# Edits to a minibinder against a Thiotrichaceae PIN domain-containing protein

Target sequence: MLLDSNILIYASKASPFQDKATEFLCNPEACISAITYLEVLGYHKLGTDEKAAIEAMISRIEMYPISNQIIQMATELRQQKSISLGDAIIAATALHYQQPIVTANVQDFKYLEGIQLINPLEK

Starting binder, the first template: NRRIRRLRKEIRELKKKLMRLYYSFVFFLAFLSARSSDGDDDDDDDEVEKEREKAVEEFNRKFDKLMKELREKIRELRRELQ

Predicted starting complex, target first:
């Protein structure tokens, strides 16, 4: 299952969603896109304690590269729908590796054909 | 199906241990960051950084051991369900 950046952030600090985020983060089937690495660890307001926690977990989670094939798939997705660069890369990665996307922002992905979504805020 | 019920219970307990390990790690890192924020000198930051590195190393070792156990139990459950 492909985790979005909010899962990493919520698991690594006190928040109302920390328990559910940590459950997904500690799942042995958790994976991320390389774009998620950039989104999370590239954030200029990330605290030192949060950064250390996230770095430790990312080194243990499978990270999928942004290959030429992923870029071509994301390009096709953006030609069909108005979506951000990051969301297009995440959607293309999920399709290519047959992974559901774990995200609370289901509206960003729900109209994309073939995408499976897991909302961590739903029971 | 006593074997399957036992394996599912063991998997749940290992997942709980992993979550508790990460929570303790996150809380400890936050504690270390609070200590360095009170210093007006880089010497306190050097000690905190060494403690942070040690905490990360211990977390990595413990997490990898528990994750390996969890993966093995999941494999055993899958065999029992065939």
């Amino acid at each position: 299952m492909l985790l979005d950046s909010n899962i990493l952030i919520y698991a690594s600090k006190a928040s109302p969603f920390q328990d559910k985020a940590t459950e997904f983060l500690c799942n042995p089937e958790a994976c991320i896109s390389a774009i998620t690495y950039l989104e999370v660890l590239g954030y200029h307001k990330l605290g030192t304690d949060e950064k250390a926690a996230i770095e430790a977990m990312i080194s243990r989670i499978e990270m999928y590269p942004i290959s030429n094939q992923i870029i071509q798939m994301a390009t096709e997705l953006r030609q069909q729908k108005s979506i951000s660069l990051g969301d297009a890369i995440i959607a293309a990665t999920a399709l290519h590796y047959q992974q559901p996307i774990v995200t609370a922002n289901v509206q960003d992905f729900k109209y994309l054909e073939g995408i499976q979504l897991i909302n961590p805020l739903e029971k | 199906n006593r074997r399957i019920r036992r394996l599912r219970k063991e998997i749940r307990e290992l997942k709980k241990k992993l979550m508790r390990l990460y929570y303790s790690f996150v809380f400890f890192l936050a504690f270390l960051s609070a200590r360095s924020s009170d210093g007006d000198d880089d010497d306190d930051d050097d000690e905190v950084e060494k403690e942070r590195e040690k905490a990360v190393e211990e977390f990595n070792r413990k997490f990898d051991k528990l994750m390996k156990e969890l993966r093995e139990k999941i494999r055993e459950l899958r065999r029992e369900l065939q």

All structures and binding outcomes here were computed, and none was measured experimentally.

## A30K and D46A

Swapped into the template, A30K and D46A improved predicted binding, and both were carried forward. On binder helix 1, A30 had only grazed target D49, whereas lysine packed against it, plausibly helped by their opposite charges. Binder position 46, on helix 2, had no steady target contact before or after. Neither edit was tested alone.

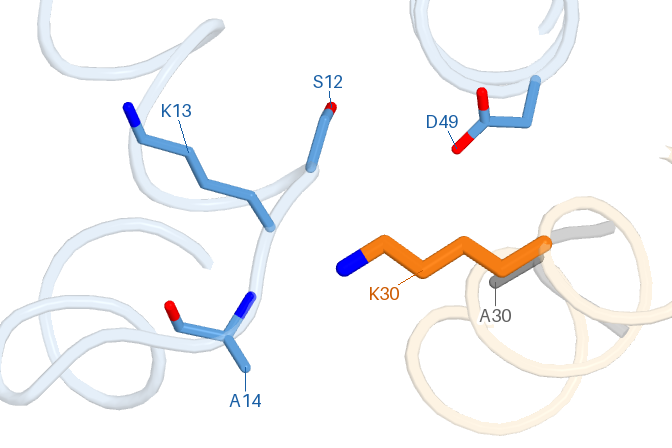
A30K beside target S12, K13, A14 and D49, with the old side chain gray, the new one orange and target residues blue. Only one of the repeated predictions is pictured each time, with dashes for its possible hydrogen bonds; some don't hold up in repeat predictions, and the text doesn't count them.

## L29N and L70T

The computed verdict on L29N with L70T was strongly detrimental, and the variant had no reliable pose. Binder L29 had packed against target D49, A52 and A53, and binder L70, on helix 2, against target P28. Polar replacements probably suited the alanine and proline surfaces poorly. The template stayed.

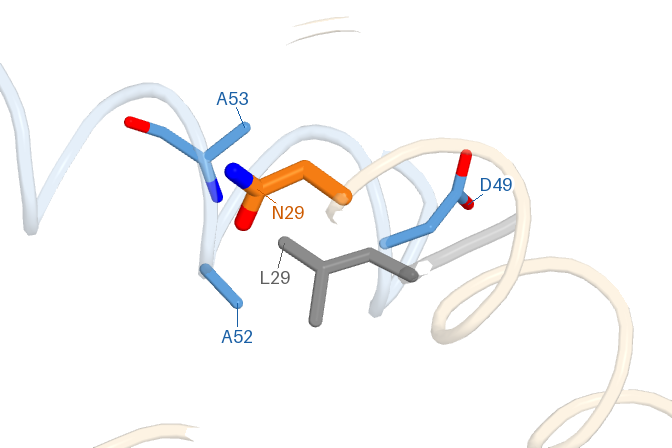
L29N, overlaid on the template's pose, with target D49, A52 and A53.

## L29G and R71L

The L29G and R71L variant was predicted to bind far less tightly than the template, with no dependable placement. Glycine removed the side chain covering target A52 and A53 and may have loosened helix 1. Leucine could not reproduce binder R71's hydrogen bond to the backbone of target P28. Both edits were dropped.

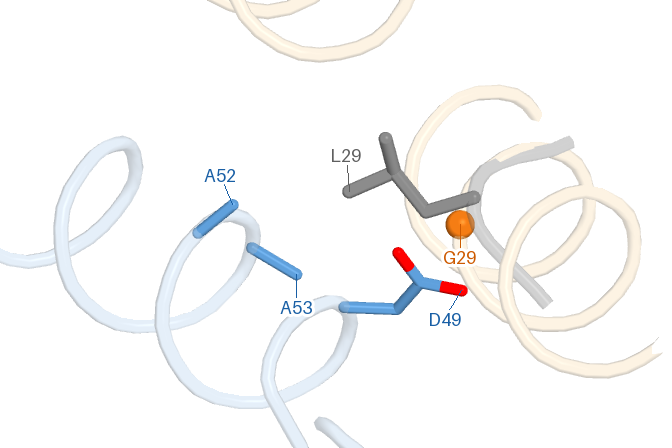
L29G with target D49, A52 and A53.

## M19N and Y22W

Introducing M19N and Y22W left predicted binding about the same, so neither was kept. Binder Y22 had packed on target A11, T22, L25 and M57. Tryptophan retained these, reached A53 and hydrogen-bonded to the A11 backbone. However, binder N19 lost methionine's contacts with target D19 and E23, and binder Y23 left target T22. Gains and losses may have cancelled.

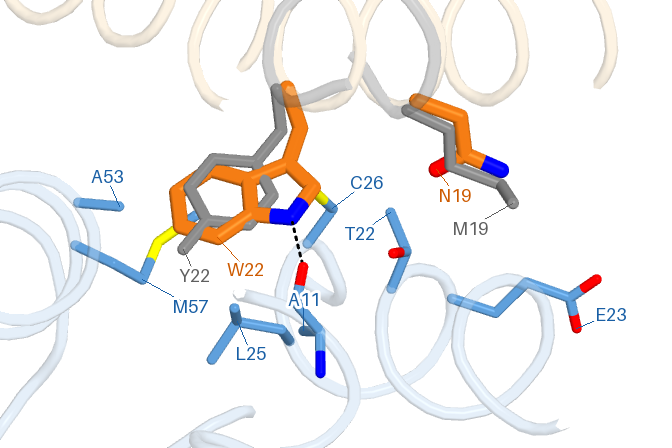
Y22W and M19N with target A11, T22, E23, L25, C26, A53 and M57.

## Y22H and F25A

Y22H with F25A was judged highly detrimental to predicted binding and was discarded. No trustworthy complex emerged. Histidine offered a smaller, more polar ring to the patch around target L25 and M57, while alanine removed the binder ring lying on target A53 and A56. Either could have undermined helix 1's packing.

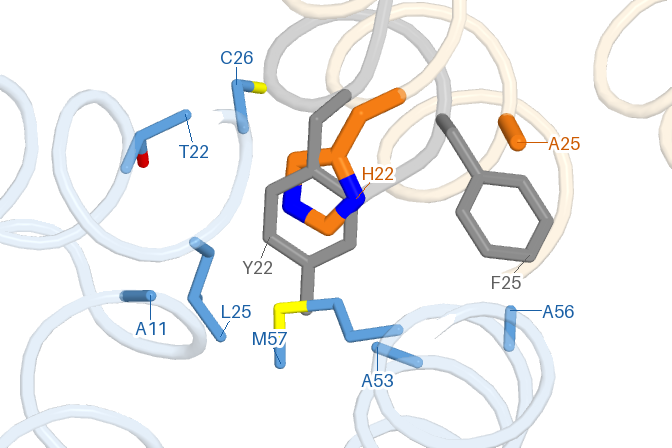
Y22H and F25A with target A11, T22, L25, C26, A53, A56 and M57.

## L18M and F25M

The complex carrying L18M and F25M was expected to be much weaker, and its pose was uncertain. Binder L18 had rested on target C26, and binder F25 on target A53 and A56. Both replacements were hydrophobic, suggesting that shape or rigidity also mattered at one or both sites. The template was retained.

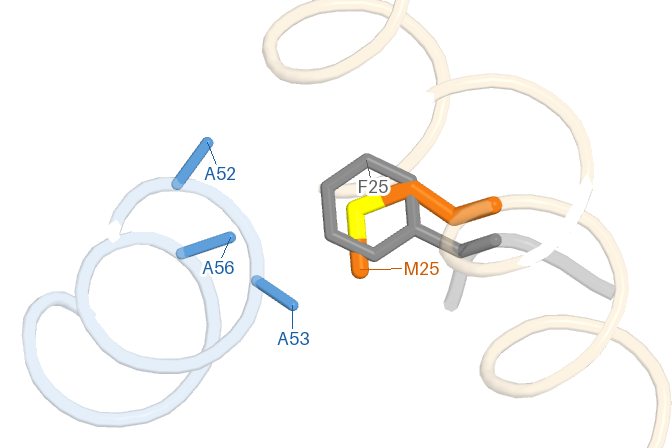
F25M with target A52, A53 and A56.

## Y22N and R71E

Placed in the template, Y22N and R71E sharply impaired predicted binding, left no credible pose and were dropped. Asparagine was probably too small and polar to replace tyrosine against target L25 and M57. Glutamate lacked the donor group with which binder R71 had bonded to the target P28 backbone.

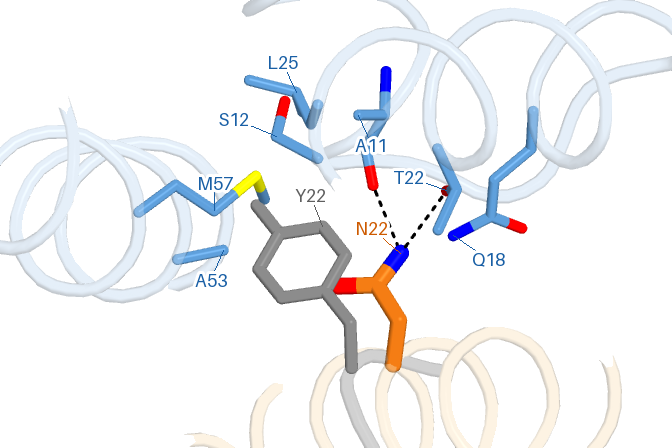
Y22N with target A11, S12, Q18, T22, L25, A53 and M57.

## Y22T and Y23A

For Y22T with Y23A, the prediction was severely unfavorable, without a settled binding mode. Binder Y23 had packed on target Q18, D19 and T22 and hydrogen-bonded to D19. Removing its ring along with its neighbor's likely stripped too much surface from helix 1. Neither edit was kept.

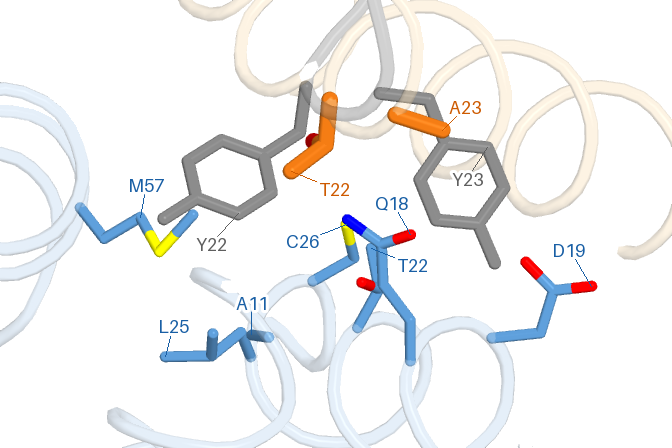
Y22T and Y23A with target A11, Q18, D19, T22, L25, C26 and M57.

## Y22W and L29A

The Y22W and L29A variant was modelled as binding far less tightly and was set aside. Binder A29 merely brushed target D49 and A52. Binder W22 touched target T22, A53 and M57, but missed A11 and L25. Binder F25, R52 and F63 lost target A53, A52 and M57, respectively. Since Y22W had been tolerated earlier, losing the leucine was the likelier cause.

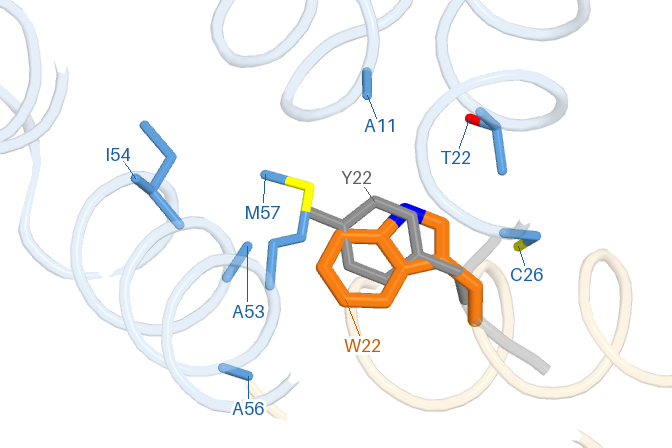
Y22W with target A11, T22, C26, A53, I54, A56 and M57.

## R52I and L70W

On helix 2, R52I and L70W greatly reduced predicted binding, so the template stood. Binder R52 had packed on target T48 and A52, and binder L70 on target P28. Isoleucine may have been too short, or tryptophan too bulky, but there was no reliable pose to show which.

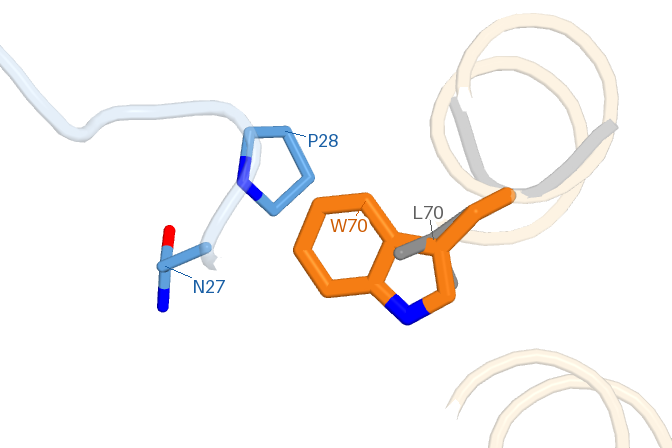
L70W, overlaid on the template's pose, with target N27 and P28.

## Y22W and S33K

Y22W with S33K was computed to be beneficial and became the template. Binder W22 added packing on target A53 and a hydrogen bond to the A11 backbone, while keeping tyrosine's contacts. Binder K33 exchanged serine's hydrogen bond to the target D49 backbone for a salt bridge with its side chain. Charge pairing and a broader ring could both have contributed.

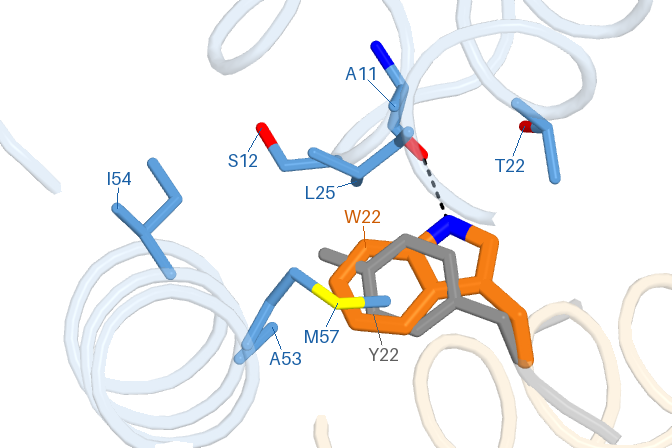
Y22W with target A11, S12, T22, L25, A53, I54 and M57.

## Y23L and N60L

The Y23L and N60L variant was predicted to bind more tightly, and both edits were adopted. Binder L60 gave up asparagine's hydrogen bond to target R60 but packed on both R60 and A56, plausibly improving nonpolar coverage. Binder L23 kept only target Q18, losing T22 and the hydrogen bond to D19, while binder V26 gained target S12. Neither lost hydrogen bond appeared essential.

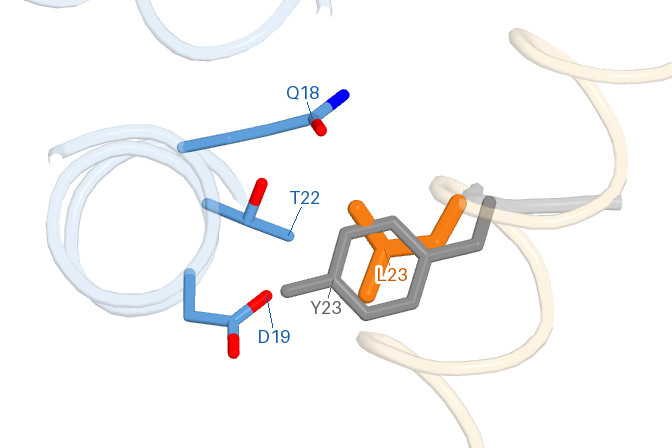
Y23L with target Q18, D19 and T22.

## S24G and R71K

Swapping in S24G and R71K made little difference to predicted binding, and the template remained. Binder position 24 had no steady target contact as either residue. Binder K71 still packed on target P28 without arginine's backbone hydrogen bond, suggesting that this bond was dispensable.

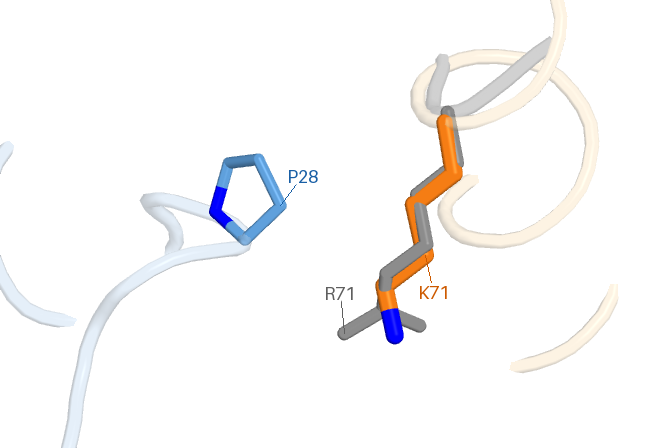
R71K with target P28.

## M19Q and R71K

M19Q with R71K proved inconsequential in the prediction and was not adopted. Binder Q19 kept methionine's packing on target T22 and E23 but lost D19, and binder K71 again rested on target P28 without the hydrogen bond. The target's polar surface probably explained the tolerance for glutamine.

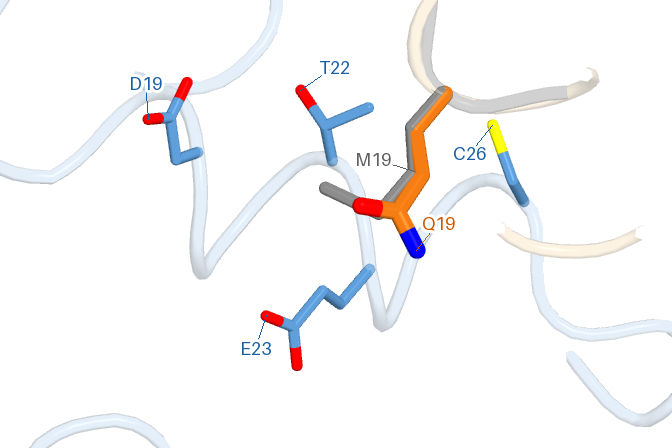
M19Q with target D19, T22, E23 and C26.

## L60Q and R71E

The complex with L60Q and R71E was predicted to be far weaker and could not be placed reliably. Glutamine put a polar group where leucine had covered target A56 and R60. The earlier asparagine there had supported a pose, so suspicion fell more on R71E, which reversed the charge beside target P28 and the acidic E29. Neither edit was retained.

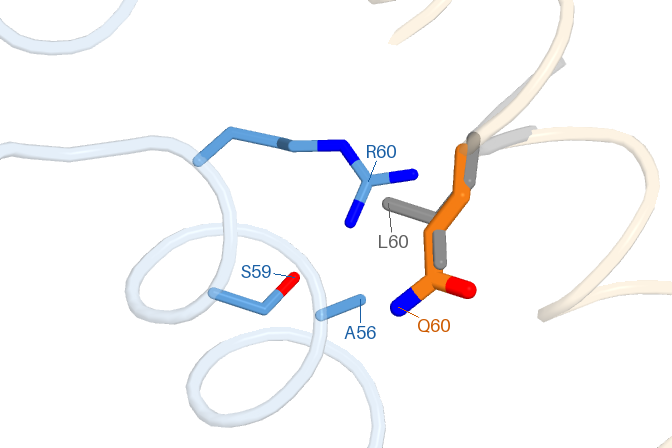
L60Q, overlaid on the template's pose, with target A56, S59 and R60.

## M19Q and V56I

Added to the template, M19Q and V56I left expected binding essentially unchanged and were not kept. Binder Q19 again held target T22 and E23 but not D19. On helix 2, isoleucine only skimmed target A52 and A56, as valine had. Binder R52 lost target A52 at no evident cost.

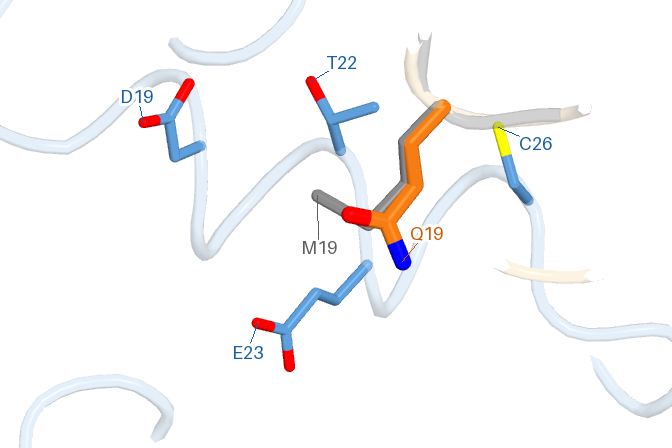
M19Q with target D19, T22, E23 and C26.

## F25L and F63Q

The modelled effect of F25L with F63Q was very harmful, leaving no convincing pose, and both were dropped. Binder F25 had covered target A53 and A56, and binder F63 target M57 and R60. Removing a ring from each helix probably left this largely nonpolar stretch poorly covered.

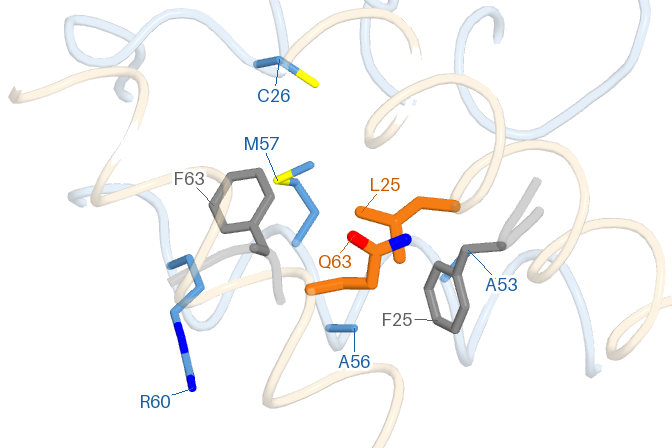
F25L and F63Q, overlaid on the template's pose, with target C26, A53, A56, M57 and R60.

## L23A and F63V

The L23A and F63V variant was expected to bind less tightly, so the template stayed. Binder A23 lost target Q18, and binder V63 kept target R60 but lost M57. Binder M19 also lost target D19, and binder R71 its hydrogen bond. New contacts from binder W22 to target S12 and binder M67 to target C26 apparently could not offset the smaller side chains.

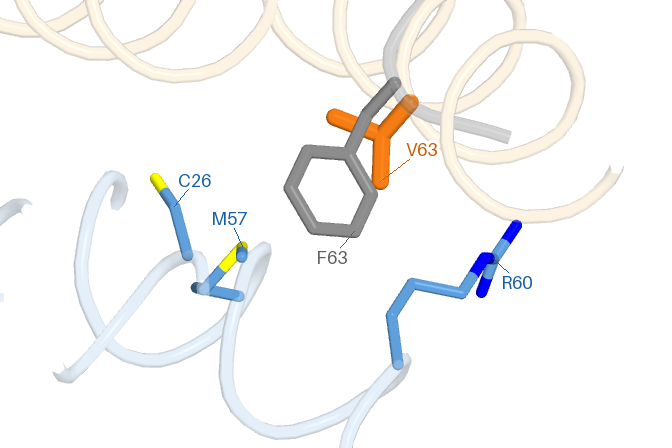
F63V with target C26, M57 and R60.

## K33E and M67F

Substituting K33E and M67F impaired predicted binding, and neither was carried forward. Binder E33 replaced the salt bridge to target D49 with a nearby like charge, a plausible penalty. Binder F67 kept target P28 and added N27, and binder I74 reached P28 too. However, binder M19 lost target D19 and binder R71 its hydrogen bond, so charge was not the only possible cause.

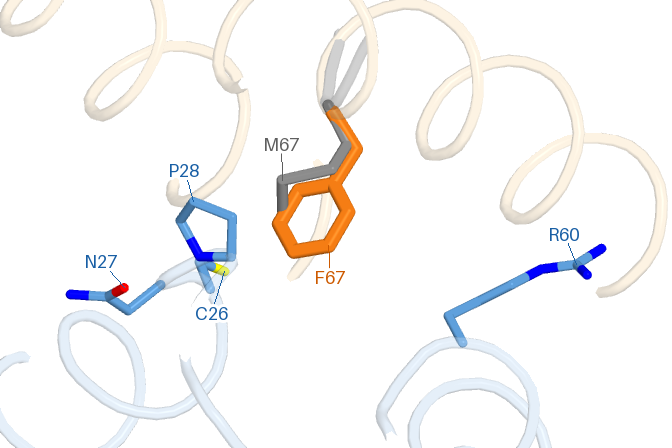
M67F with target C26, N27, P28 and R60.

## The best design

The best design combined Y22W, Y23L, A30K, S33K, D46A and N60L. It had a confidently modelled interface and far better predicted binding than the start.

Final sequence: NRRIRRLRKEIRELKKKLMRLWLSFVFFLKFLKARSSDGDDDDDDAEVEKEREKAVEEFLRKFDKLMKELREKIRELRRELQ

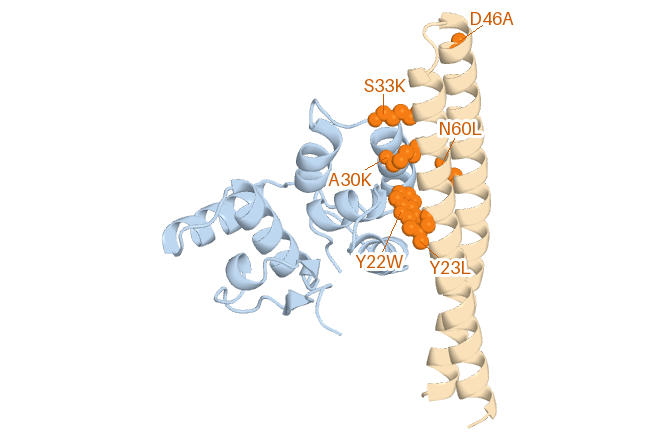
The final complex, with the target pale blue, the binder pale orange and side chains that differ from the start as orange spheres.

## What the predictions favored

Because edits came in pairs, these preferences were inferences. The predictions favored a large aromatic at binder position 22, with tryptophan spanning target A11, T22, L25, A53 and M57. They also favored binder F25, L29, L60 and F63 over the helical face formed by target A52, A53, A56, M57 and R60.

Around that core, the preferred design paired binder K30 and K33 with target D49, and binder D64 with target R60, through salt bridges. Binder L23 met target Q18, while binder M67, L70 and R71 lay against target P28. Glutamine at binder position 19 and lysine at 71 were tolerated.

The predictions argued against smaller or more polar residues at binder positions 22, 25, 29 and 63, and against glutamate at 33 or 71.